# A nanobody against the mannitol repressor

The target is the mannitol repressor protein from Pasteurellaceae, or possibly one domain of it: MLQQDQVIEKLSEIATVRGFLAFSTQQISEHIEQLIQRVFRKEDFALKSVVDSLFEHQGPLAELPVRLKLLLGLGVISANTYEDVNAFFQFKLALSDEVEEPTFSSPPVIYFVQQLHCVDLISIPQFSEMKLLNNKDSMQFQMQQIRLEKIIKSSLILGVSEILRSLDVESPI

The starting binder is a 112-residue nanobody: EVQLVESGGGLVQAGGSLRLSCVASGITVSEHGMAWYRQPPGNERDWVATIWRSLKMYADSVKGRFTVSRDNAKNTLYLQMNSLEPEDTATYYCWDYDDRIWGQGTLVTVSS

The predicted pose of the binder on its target:
């Protein structure tokens, strides 16, 4: 499992929205698995074996949505974290059937970001009432779009870091 | 000149359905990112739904009840609203992301 500074560095290197979602959801899944182990396992060999059988591939708690609801119901994660993790996985699924690759400033990404608690919408020009250029063919419009893409990607990197930090609770119960 | 004209709003009882239309001129709706927003009385505009290429996205408050779609032959964006609740009362706006143009809005009132 990568440390958070390594996750941030790798996310920065990823150029595509799909690649970003694939890596971030993989990291979130790994942190959820570790959190499950901290909540449901002690250094009791018998308990470890029982917990592992519940969460293995065919076990009753193998599915991510079930794991998330369990952590929420136990109060281990907040409603905001629960909703943000679900939003990441739902957006990844929604993009799975689309042939065209979105940019970080494409409408679906903009609206995905609007639903996240882990992202500060004020720092994003689309939401902060900046002057926005209308001439799509101008160089100024194209530079504004490139800048917006970088801001959104950076905001999402910070958002993923916040989610992972929320999942690193040392004393969940 | 790009214009978006919403219609189909009105008064409906809770549990009812409405279909909103947004007729576009000056653009081809299928080539743009299009969205529905709503503004409840005395509040800011809230995002409702987006359609981009084949992708459709919805706010959590409307998932499973609302469906966004378009008819390319009529150059029209639709919002099918089912199982309406009083909290859905708002002026609904069509938004063209690519041109950053709003429509005039259409009022939906859901009575209990």
């Amino acid at each position: 499992m990568l440390q958070q500074d390594q996750v941030i560095e790798k996310l920065s290197e990823i150029a595509t929205v799909r690649g970003f979602l694939a890596f971030s959801t993989q990291q979130i899944s790994e942190h959820i698995e570790q959190l499950i182990q901290r909540v449901f396992r002690k250094e009791d060999f018998a308990l470890k074996s029982v917990v592992d059988s519940l969460f293995e591939h065919q076990g009753p708690l193998a599915e991510l949505p079930v794991r998330l609801k369990l952590l929420l119901g136990l109060g281990v994660i907040s409603a905001n974290t629960y909703e943000d993790v679900n939003a990441f996985f739902q957006f990844k699924l929604a993009l799975s059937d689309e042939v065209e690759e979105p940019t970080f400033s494409s409408p679906p990404v903009i609206y995905f970001v609007q639903q996240l608690h882990c992202v500060d919408l004020i720092s994003i020009p689309q939401f902060s009432e900046m002057k926005l250029l209308n001439n799509k063919d101008s160089m100024q419009f194209q530079m504004q779009q490139i800048r917006l893409e970088k801001i959104i990607k950076s905001s999402l990197i910070l958002g993923v870091s916040e989610i992972l930090r929320s999942l690193d609770v040392e004393s969940p119960i | 000149e790009v214009q978006l004209v919403e219609s189909g709003g009105g008064l409906v009882q809770a549990g009812g359905s409405l279909r909103l239309s947004c007729v576009a001129s000056g653009i081809t709706v299928s080539e743009h990112g299009m969205a529905w927003y709503r503004q409840p009385p005395g509040n800011e505009r809230d995002w409702v739904a987006t359609i981009w290429r084949s992708l459709k996205m919805y706010a959590d408050s409307v998932k499973g009840r609302f469906t966004v779609s378009r008819d390319n032959a009529k150059n029209t964006l639709y919002l099918q609203m089912n199982s309406l609740e009083p909290e859905d009362t708002a002026t609904y706006y069509c938004w063209d992301y690519d041109d950053r143009i709003w429509g005039q809005g259409t009022l939906v009132t859901v009575s209990s």

The site combines helical surface, including the target's Phe91, Leu95, Pro107, Pro108, Ile110 and Tyr111, with loops bearing Glu98, Glu100, Leu132 and Lys136. The binder's CDR2 lies across the prolines and glutamates, its framework meets Tyr111, and CDR3 reaches toward Leu132. Numbering runs sequentially along each chain and follows no antibody scheme.

All structures and binding outcomes here are computed, and none has been measured. Each variant is built on, and compared with, the best design so far, called the working design.

## Around the target's Tyr111 and Lys136

We begin with Asp99Phe in CDR3, and what follows is a predicted impairment of binding. The binder's Asp99 only grazes the target's Lys136, and the variant has no reliable pose to inspect. An acid may simply suit a position near lysine better than an exposed ring does. Asp99 stays.

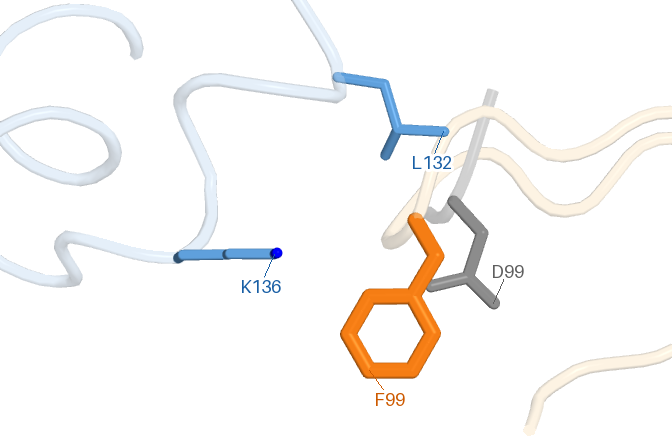
Asp99Phe, with the old side chain in gray, the new one in orange and the target's Leu132 and Lys136 in blue. Only one of the repeated predictions is pictured each time, with dashes for its possible hydrogen bonds; the text counts only contacts that most of the models share.

Thr50Tyr in CDR2 hurts modelled binding badly and is dropped. The binder's small threonine rests against the target's Tyr111, whereas the tyrosine variant cannot be placed with confidence. There may be too little room for another ring.

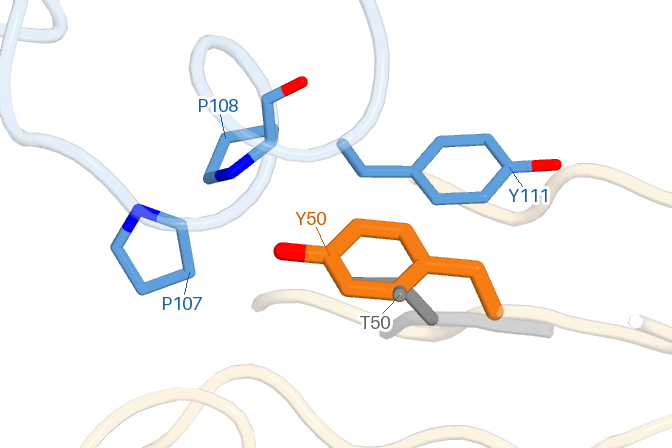
Thr50Tyr beside the target's Pro107, Pro108 and Tyr111.

If Tyr97Ile is made in CDR3, the binder is expected to bind far worse. Its Tyr97 lies against the target's Pro107 and Ile110 and hydrogen-bonds to the backbone of Ser105. Isoleucine gives no dependable pose, perhaps because a short, branched chain cannot replace a flat aromatic face. The tyrosine stays.

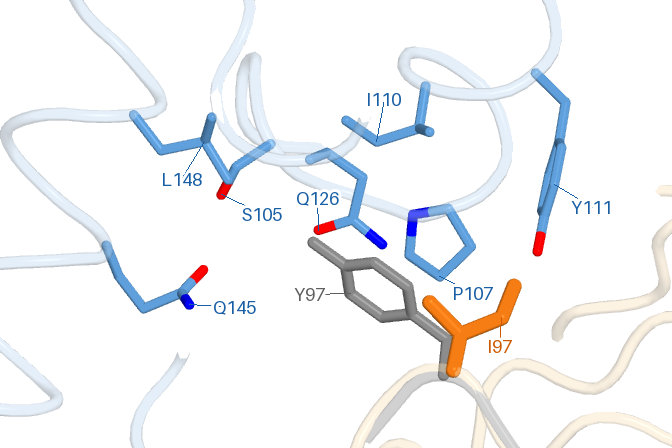
Tyr97Ile laid onto the earlier pose, with the target's Ser105, Pro107, Ile110 and Tyr111.

Carrying His32Arg in CDR1, the binder is predicted to attach much less firmly. Its His32 just brushes the target's Lys136, so arginine would bring one positive charge near another. Repulsion is plausible, though the pose is too uncertain to confirm it, and the mutation is discarded.

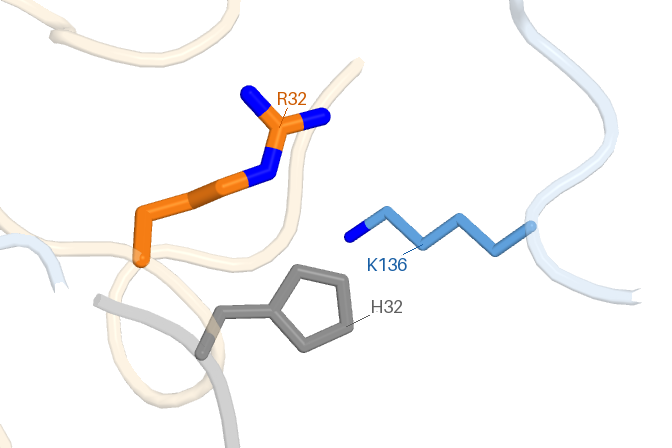
His32Arg near the target's Lys136.

## The flanks of the proline pair

Once Arg53Tyr, Leu55Phe and Ala59Ser are introduced together in CDR2, the computed interaction weakens sharply. Beforehand, the binder's Arg53 lies along the target's Glu98 and Glu100, Leu55 meets Leu95 and Pro108, and Ala59 skims Gln115. No credible complex emerges, and blame cannot be assigned to any one mutation. All three are set aside.

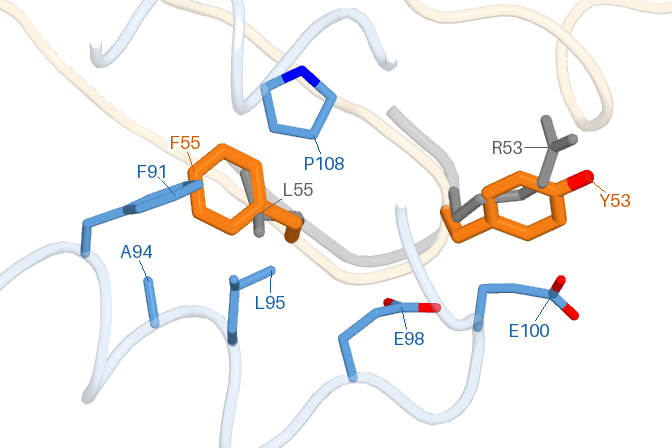
Leu55Phe and Arg53Tyr with the target's Leu95, Glu98, Glu100 and Pro108.

Engineered into the working design, Tyr97Trp tightens predicted binding. The binder gives up its hydrogen bond to the target's Ser105 backbone, but the indole keeps contact with Pro107 and Ile110 and extends to Met130. Taken with the isoleucine result, this suggests that a broad aromatic surface matters more here than the hydroxyl. Trp97 is carried forward.

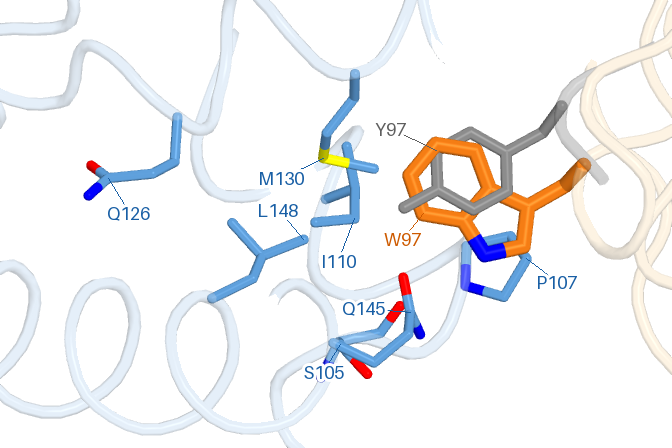
Tyr97Trp among the target's Ser105, Pro107, Ile110 and Met130.

The binder is next changed by Arg53His, and the predicted result is enhanced binding. Its arginine lies against the target's Glu98 and Glu100 without forming a salt bridge, while histidine touches only Glu100. The contacts do not explain the gain, although a compact ring may cost less to immobilize than a long, flexible chain. His53 joins the working design.

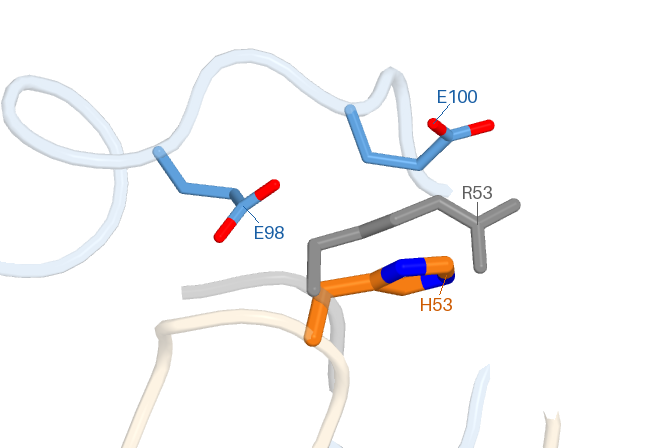
Arg53His beside the target's Glu98 and Glu100.

Leu55Tyr hurts computed binding severely and is not kept. In the working design, the binder's Leu55 nestles against the target's Ala94, Leu95 and Pro108, while its backbone hydrogen-bonds to Glu98. The variant has no trustworthy pose. A rigid ring with a polar tip probably fits this small hydrophobic patch poorly.

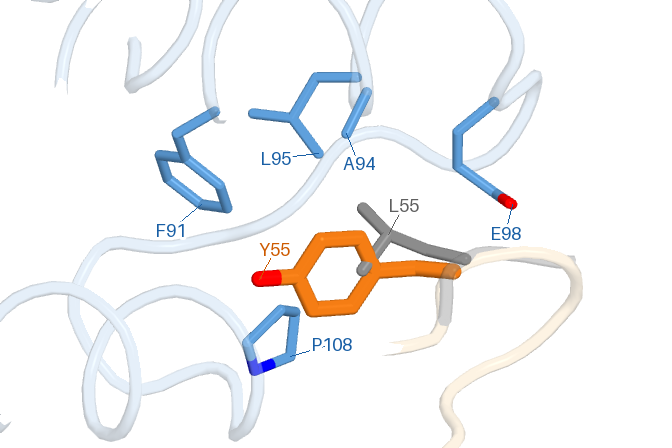
Leu55Tyr with the target's Ala94, Leu95, Glu98 and Pro108.

## The loops bearing the target's Glu98 and Lys136

If Ser54Glu, Trp95Phe and Arg100Asn are made together, the binder is expected to bind worse. At binder position 54, glutamate keeps the backbone hydrogen bond to the target's Glu98 but loses the side-chain one, and sets acid beside acid. The binder's Phe95 grazes the target's Tyr111 much as tryptophan does, and Asn100 meets the target's Lys131 where arginine meets Met130.

Elsewhere, the binder's Trp97 exchanges the target's Phe127 for Tyr111, and its Asp99 loses a salt bridge it has by now formed with the target's Lys136. The lost polar bonds could account for the decline, but the mutations are not separated. None is retained.

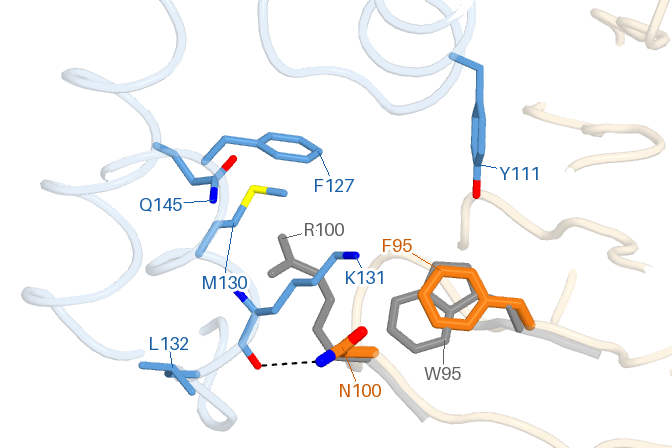
Arg100Asn and Trp95Phe with the target's Tyr111, Phe127, Met130 and Lys131.

Carrying Gly33Ser, His53Arg and Asp98Ala, the binder is modelled to attach far less firmly. Beforehand, its Gly33 skims the target's Pro107, His53 rests on Glu100, and Asp98 brushes Leu132 and Lys136. The variant undoes the earlier gain at position 53 and removes an acid near a lysine. Either could contribute, as could the serine, but there is no reliable pose to consult. The working design stands.

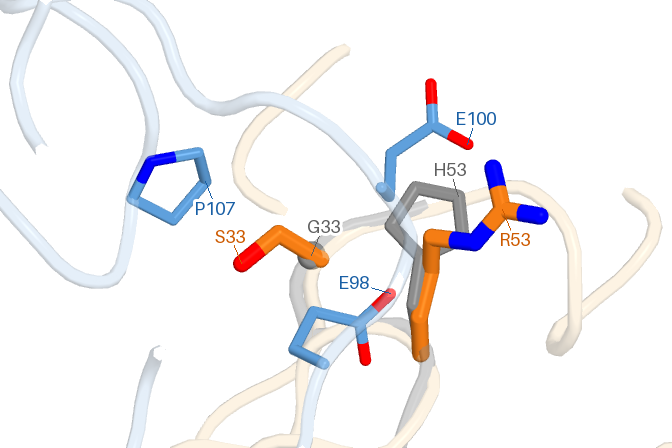
His53Arg and Gly33Ser laid onto the earlier pose, with the target's Glu98, Glu100 and Pro107.

Once Val29Ile, His32Asp and Gly33Ala are introduced in CDR1, the predicted interaction strengthens. The binder's new Ala33 sits against the target's Pro107, which glycine hardly reaches. Binder position 29 makes no lasting contact before or after, and Asp32 gives up histidine's faint touch on the target's Lys136. In CDR3, Trp97 gains the target's Tyr111, and Asp98 settles against Lys136 as Asp99 loses its salt bridge there. The binder's Trp52 also leaves the target's Ser106.

A methyl group filling space beside proline is an attractive explanation, as is extra negative charge near the lysine, but neither is tested alone. All three mutations are carried forward.

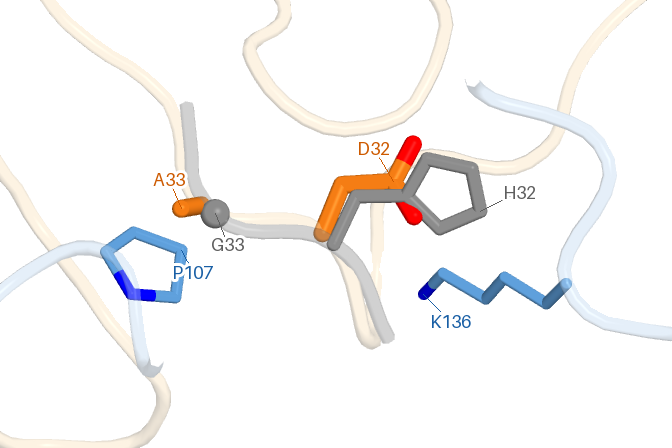
Gly33Ala and His32Asp with the target's Pro107 and Lys136.

Asp99Glu leaves predicted binding about where it is. The binder's Asp99 now makes a backbone hydrogen bond to the target's Asn134, while glutamate holds no persistent contact. That bond seems to count for little, and keeping the charge may be why this swap is tolerated where phenylalanine is not. With nothing gained, Asp99 stays.

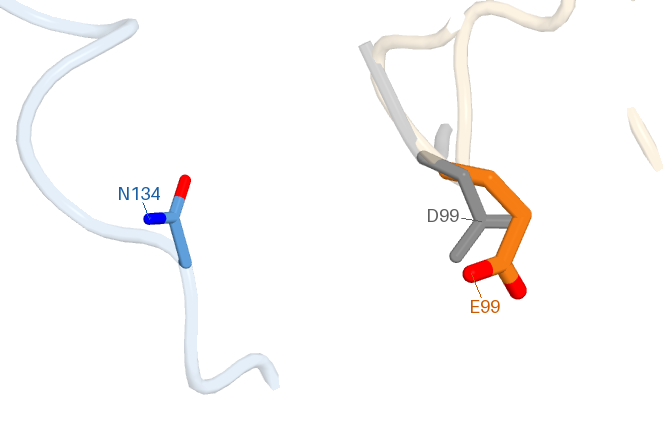
Asp99Glu near the target's Asn134.

## The CDR2 face and the target's Tyr111

The binder is changed by Trp52Gln, and a large impairment is predicted. Its tryptophan spans the target's Glu98, Glu100, Pro102, Pro107 and Pro108. Glutamine keeps only Pro108 and adds a hydrogen bond to Ser106.

Around it, the binder's Thr50 gains the target's Pro108 and Leu55 gains Phe91. Its Met57 leaves the target's Tyr111, and Trp97 hydrogen-bonds to that tyrosine while losing Ile110. Proline rings stack well on aromatic faces, and the new polar bonds apparently cannot replace that cover. Trp52 remains.

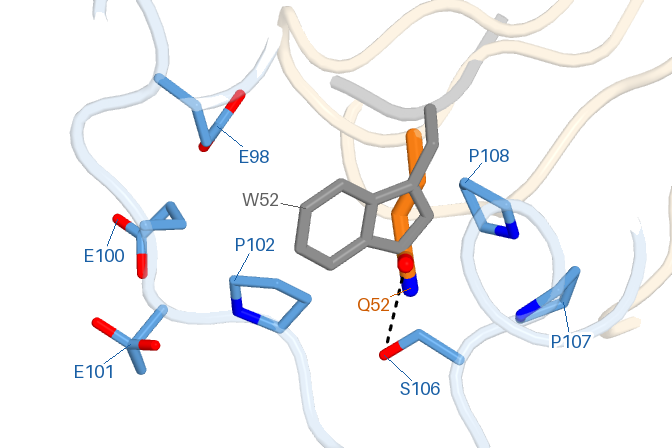
Trp52Gln with the target's Glu98, Glu100, Pro102, Ser106, Pro107 and Pro108.

Ser54Val hurts modelled binding and is dropped. The binder's valine touches the target's Glu98 and keeps the backbone hydrogen bond, but it has no hydroxyl to offer the carboxylate. This single mutation points to the serine's side-chain bond as useful, in line with the earlier variant containing Ser54Glu.

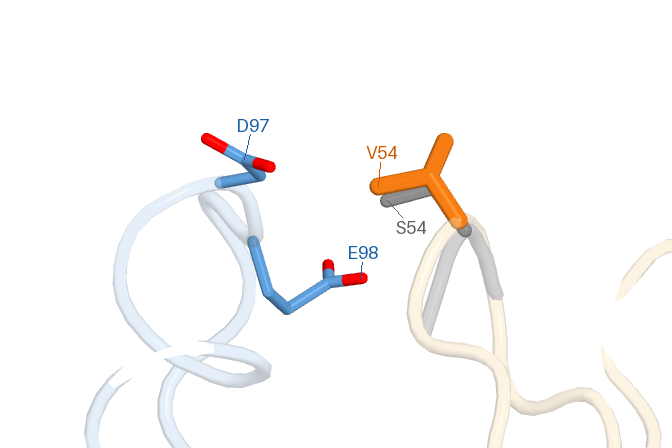
Ser54Val beside the target's Asp97 and Glu98.

If Thr50Tyr is made again, on the present working design, the binder is expected to bind far worse. This time there is a pose to read. The binder's tyrosine adds the target's Pro107 and Pro108 to threonine's contact with Tyr111, but Trp52 loses Pro107 and Leu55 no longer lies against Glu98. The ring seems to win its contacts by crowding its neighbours, so Thr50 stays.

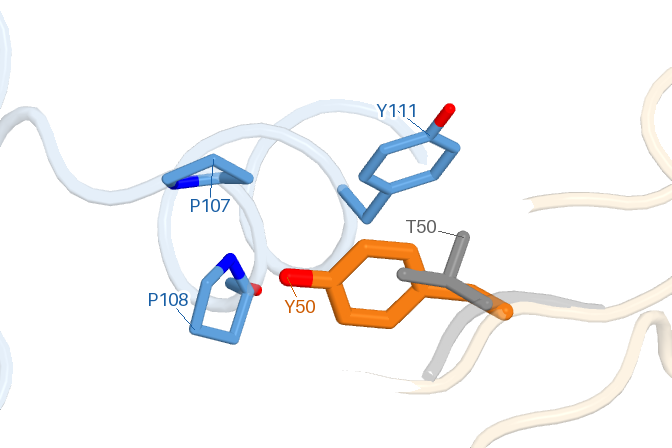
Thr50Tyr in the later design, with the target's Pro107, Pro108 and Tyr111.

Carrying Ala35Asn in CDR1, the binder is predicted to attach about as firmly as before. Its alanine now only just reaches the target's Tyr111, whereas asparagine presses against it and forms a hydrogen bond. The cost of stripping water from the amide may cancel that benefit. Ala35 is kept.

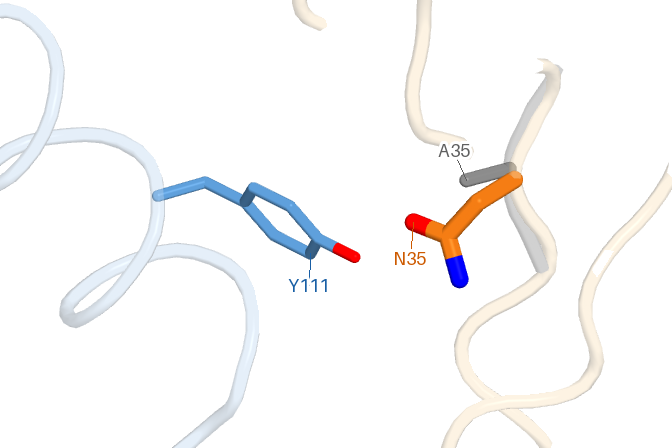
Ala35Asn next to the target's Tyr111.

Once Trp52Asn, Leu55Phe and Asp99Ser are introduced, the computed interaction weakens greatly, and no convincing pose remains. The binder loses the indole over the target's prolines and the leucine against Ala94, Leu95 and Pro108, and changes the residue whose backbone bonds to Asn134. Earlier single mutations make positions 52 and 55 the likelier causes, though this variant cannot separate them. It is discarded.

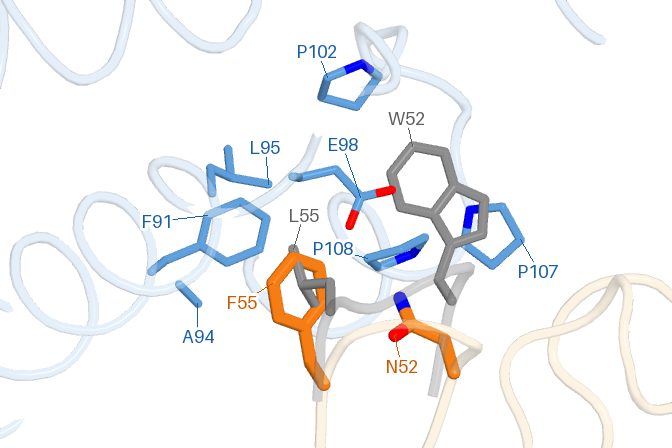
Leu55Phe and Trp52Asn with the target's Leu95, Glu98, Pro102, Pro107 and Pro108.

Engineered in together, Ser54Phe, Lys56Gln and Arg100Leu loosen predicted binding considerably. The binder's Phe54 lies against the target's Asp97 and Glu98, keeping the backbone hydrogen bond but not the side-chain one. Gln56 loses lysine's faint contact with the target's Ala94, and Leu100 merely skims Met130, Lys131 and Asn134, where arginine rests on Leu132.

The binder's His53 gains the target's Glu98, and Trp97 hydrogen-bonds to Tyr111. However, its Trp52 leaves the target's Pro107, Leu55 loses its backbone bond to Glu98, and Asp98 leaves Lys136. The damage is too dispersed to pin on one mutation, and none is kept.

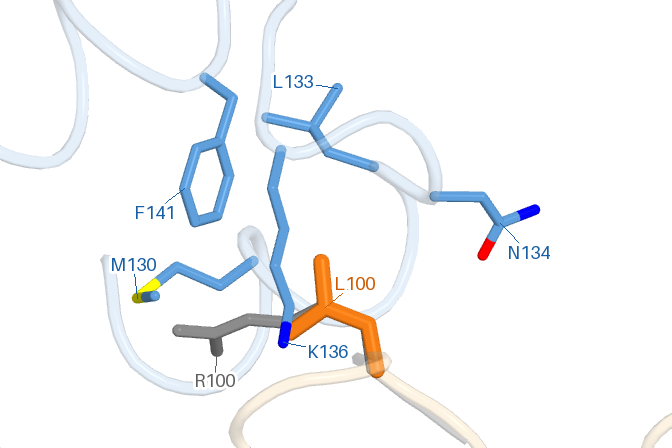
Arg100Leu, with the old binder laid onto the new pose, near the target's Met130, Asn134 and Lys136.

## The whole interface

The best design overall carries Val29Ile, His32Asp, Gly33Ala, Arg53His and Tyr97Trp. Its interface is modelled with confidence, and it is predicted to bind far better than the starting nanobody.

Its sequence is: EVQLVESGGGLVQAGGSLRLSCVASGITISEDAMAWYRQPPGNERDWVATIWHSLKMYADSVKGRFTVSRDNAKNTLYLQMNSLEPEDTATYYCWDWDDRIWGQGTLVTVSS

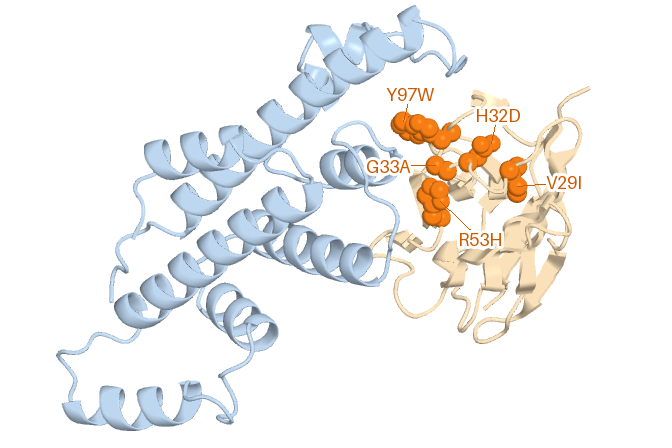
The final complex, with the target in pale blue, the binder in pale orange and the side chains that differ from the start as orange spheres.

The predictions favor broad aromatic cover of the target's prolines, with binder Trp52 over Pro102, Pro107 and Pro108, and binder Trp97 against Pro107, Ile110, Tyr111 and Leu132. Nearby they favor modest side chains: threonine at binder position 50, leucine at 55 and histidine at 53. Alanine at 33 also fits, though it arrives only in combination. The binder's Tyr37, Trp47 and Met57 complete the surround of the target's Tyr111, but are never varied.

At the edges, the predictions favor a serine at binder position 54 to hydrogen-bond with the target's Glu98. They are also consistent with acidic residues facing the target's Lys136, where binder Asp98 ends up forming a salt bridge. They argue against rings at binder positions 50, 55 and 99, arginine at 32, and trading the aromatics at 52 or 97 for smaller side chains, even when a new hydrogen bond comes with the trade.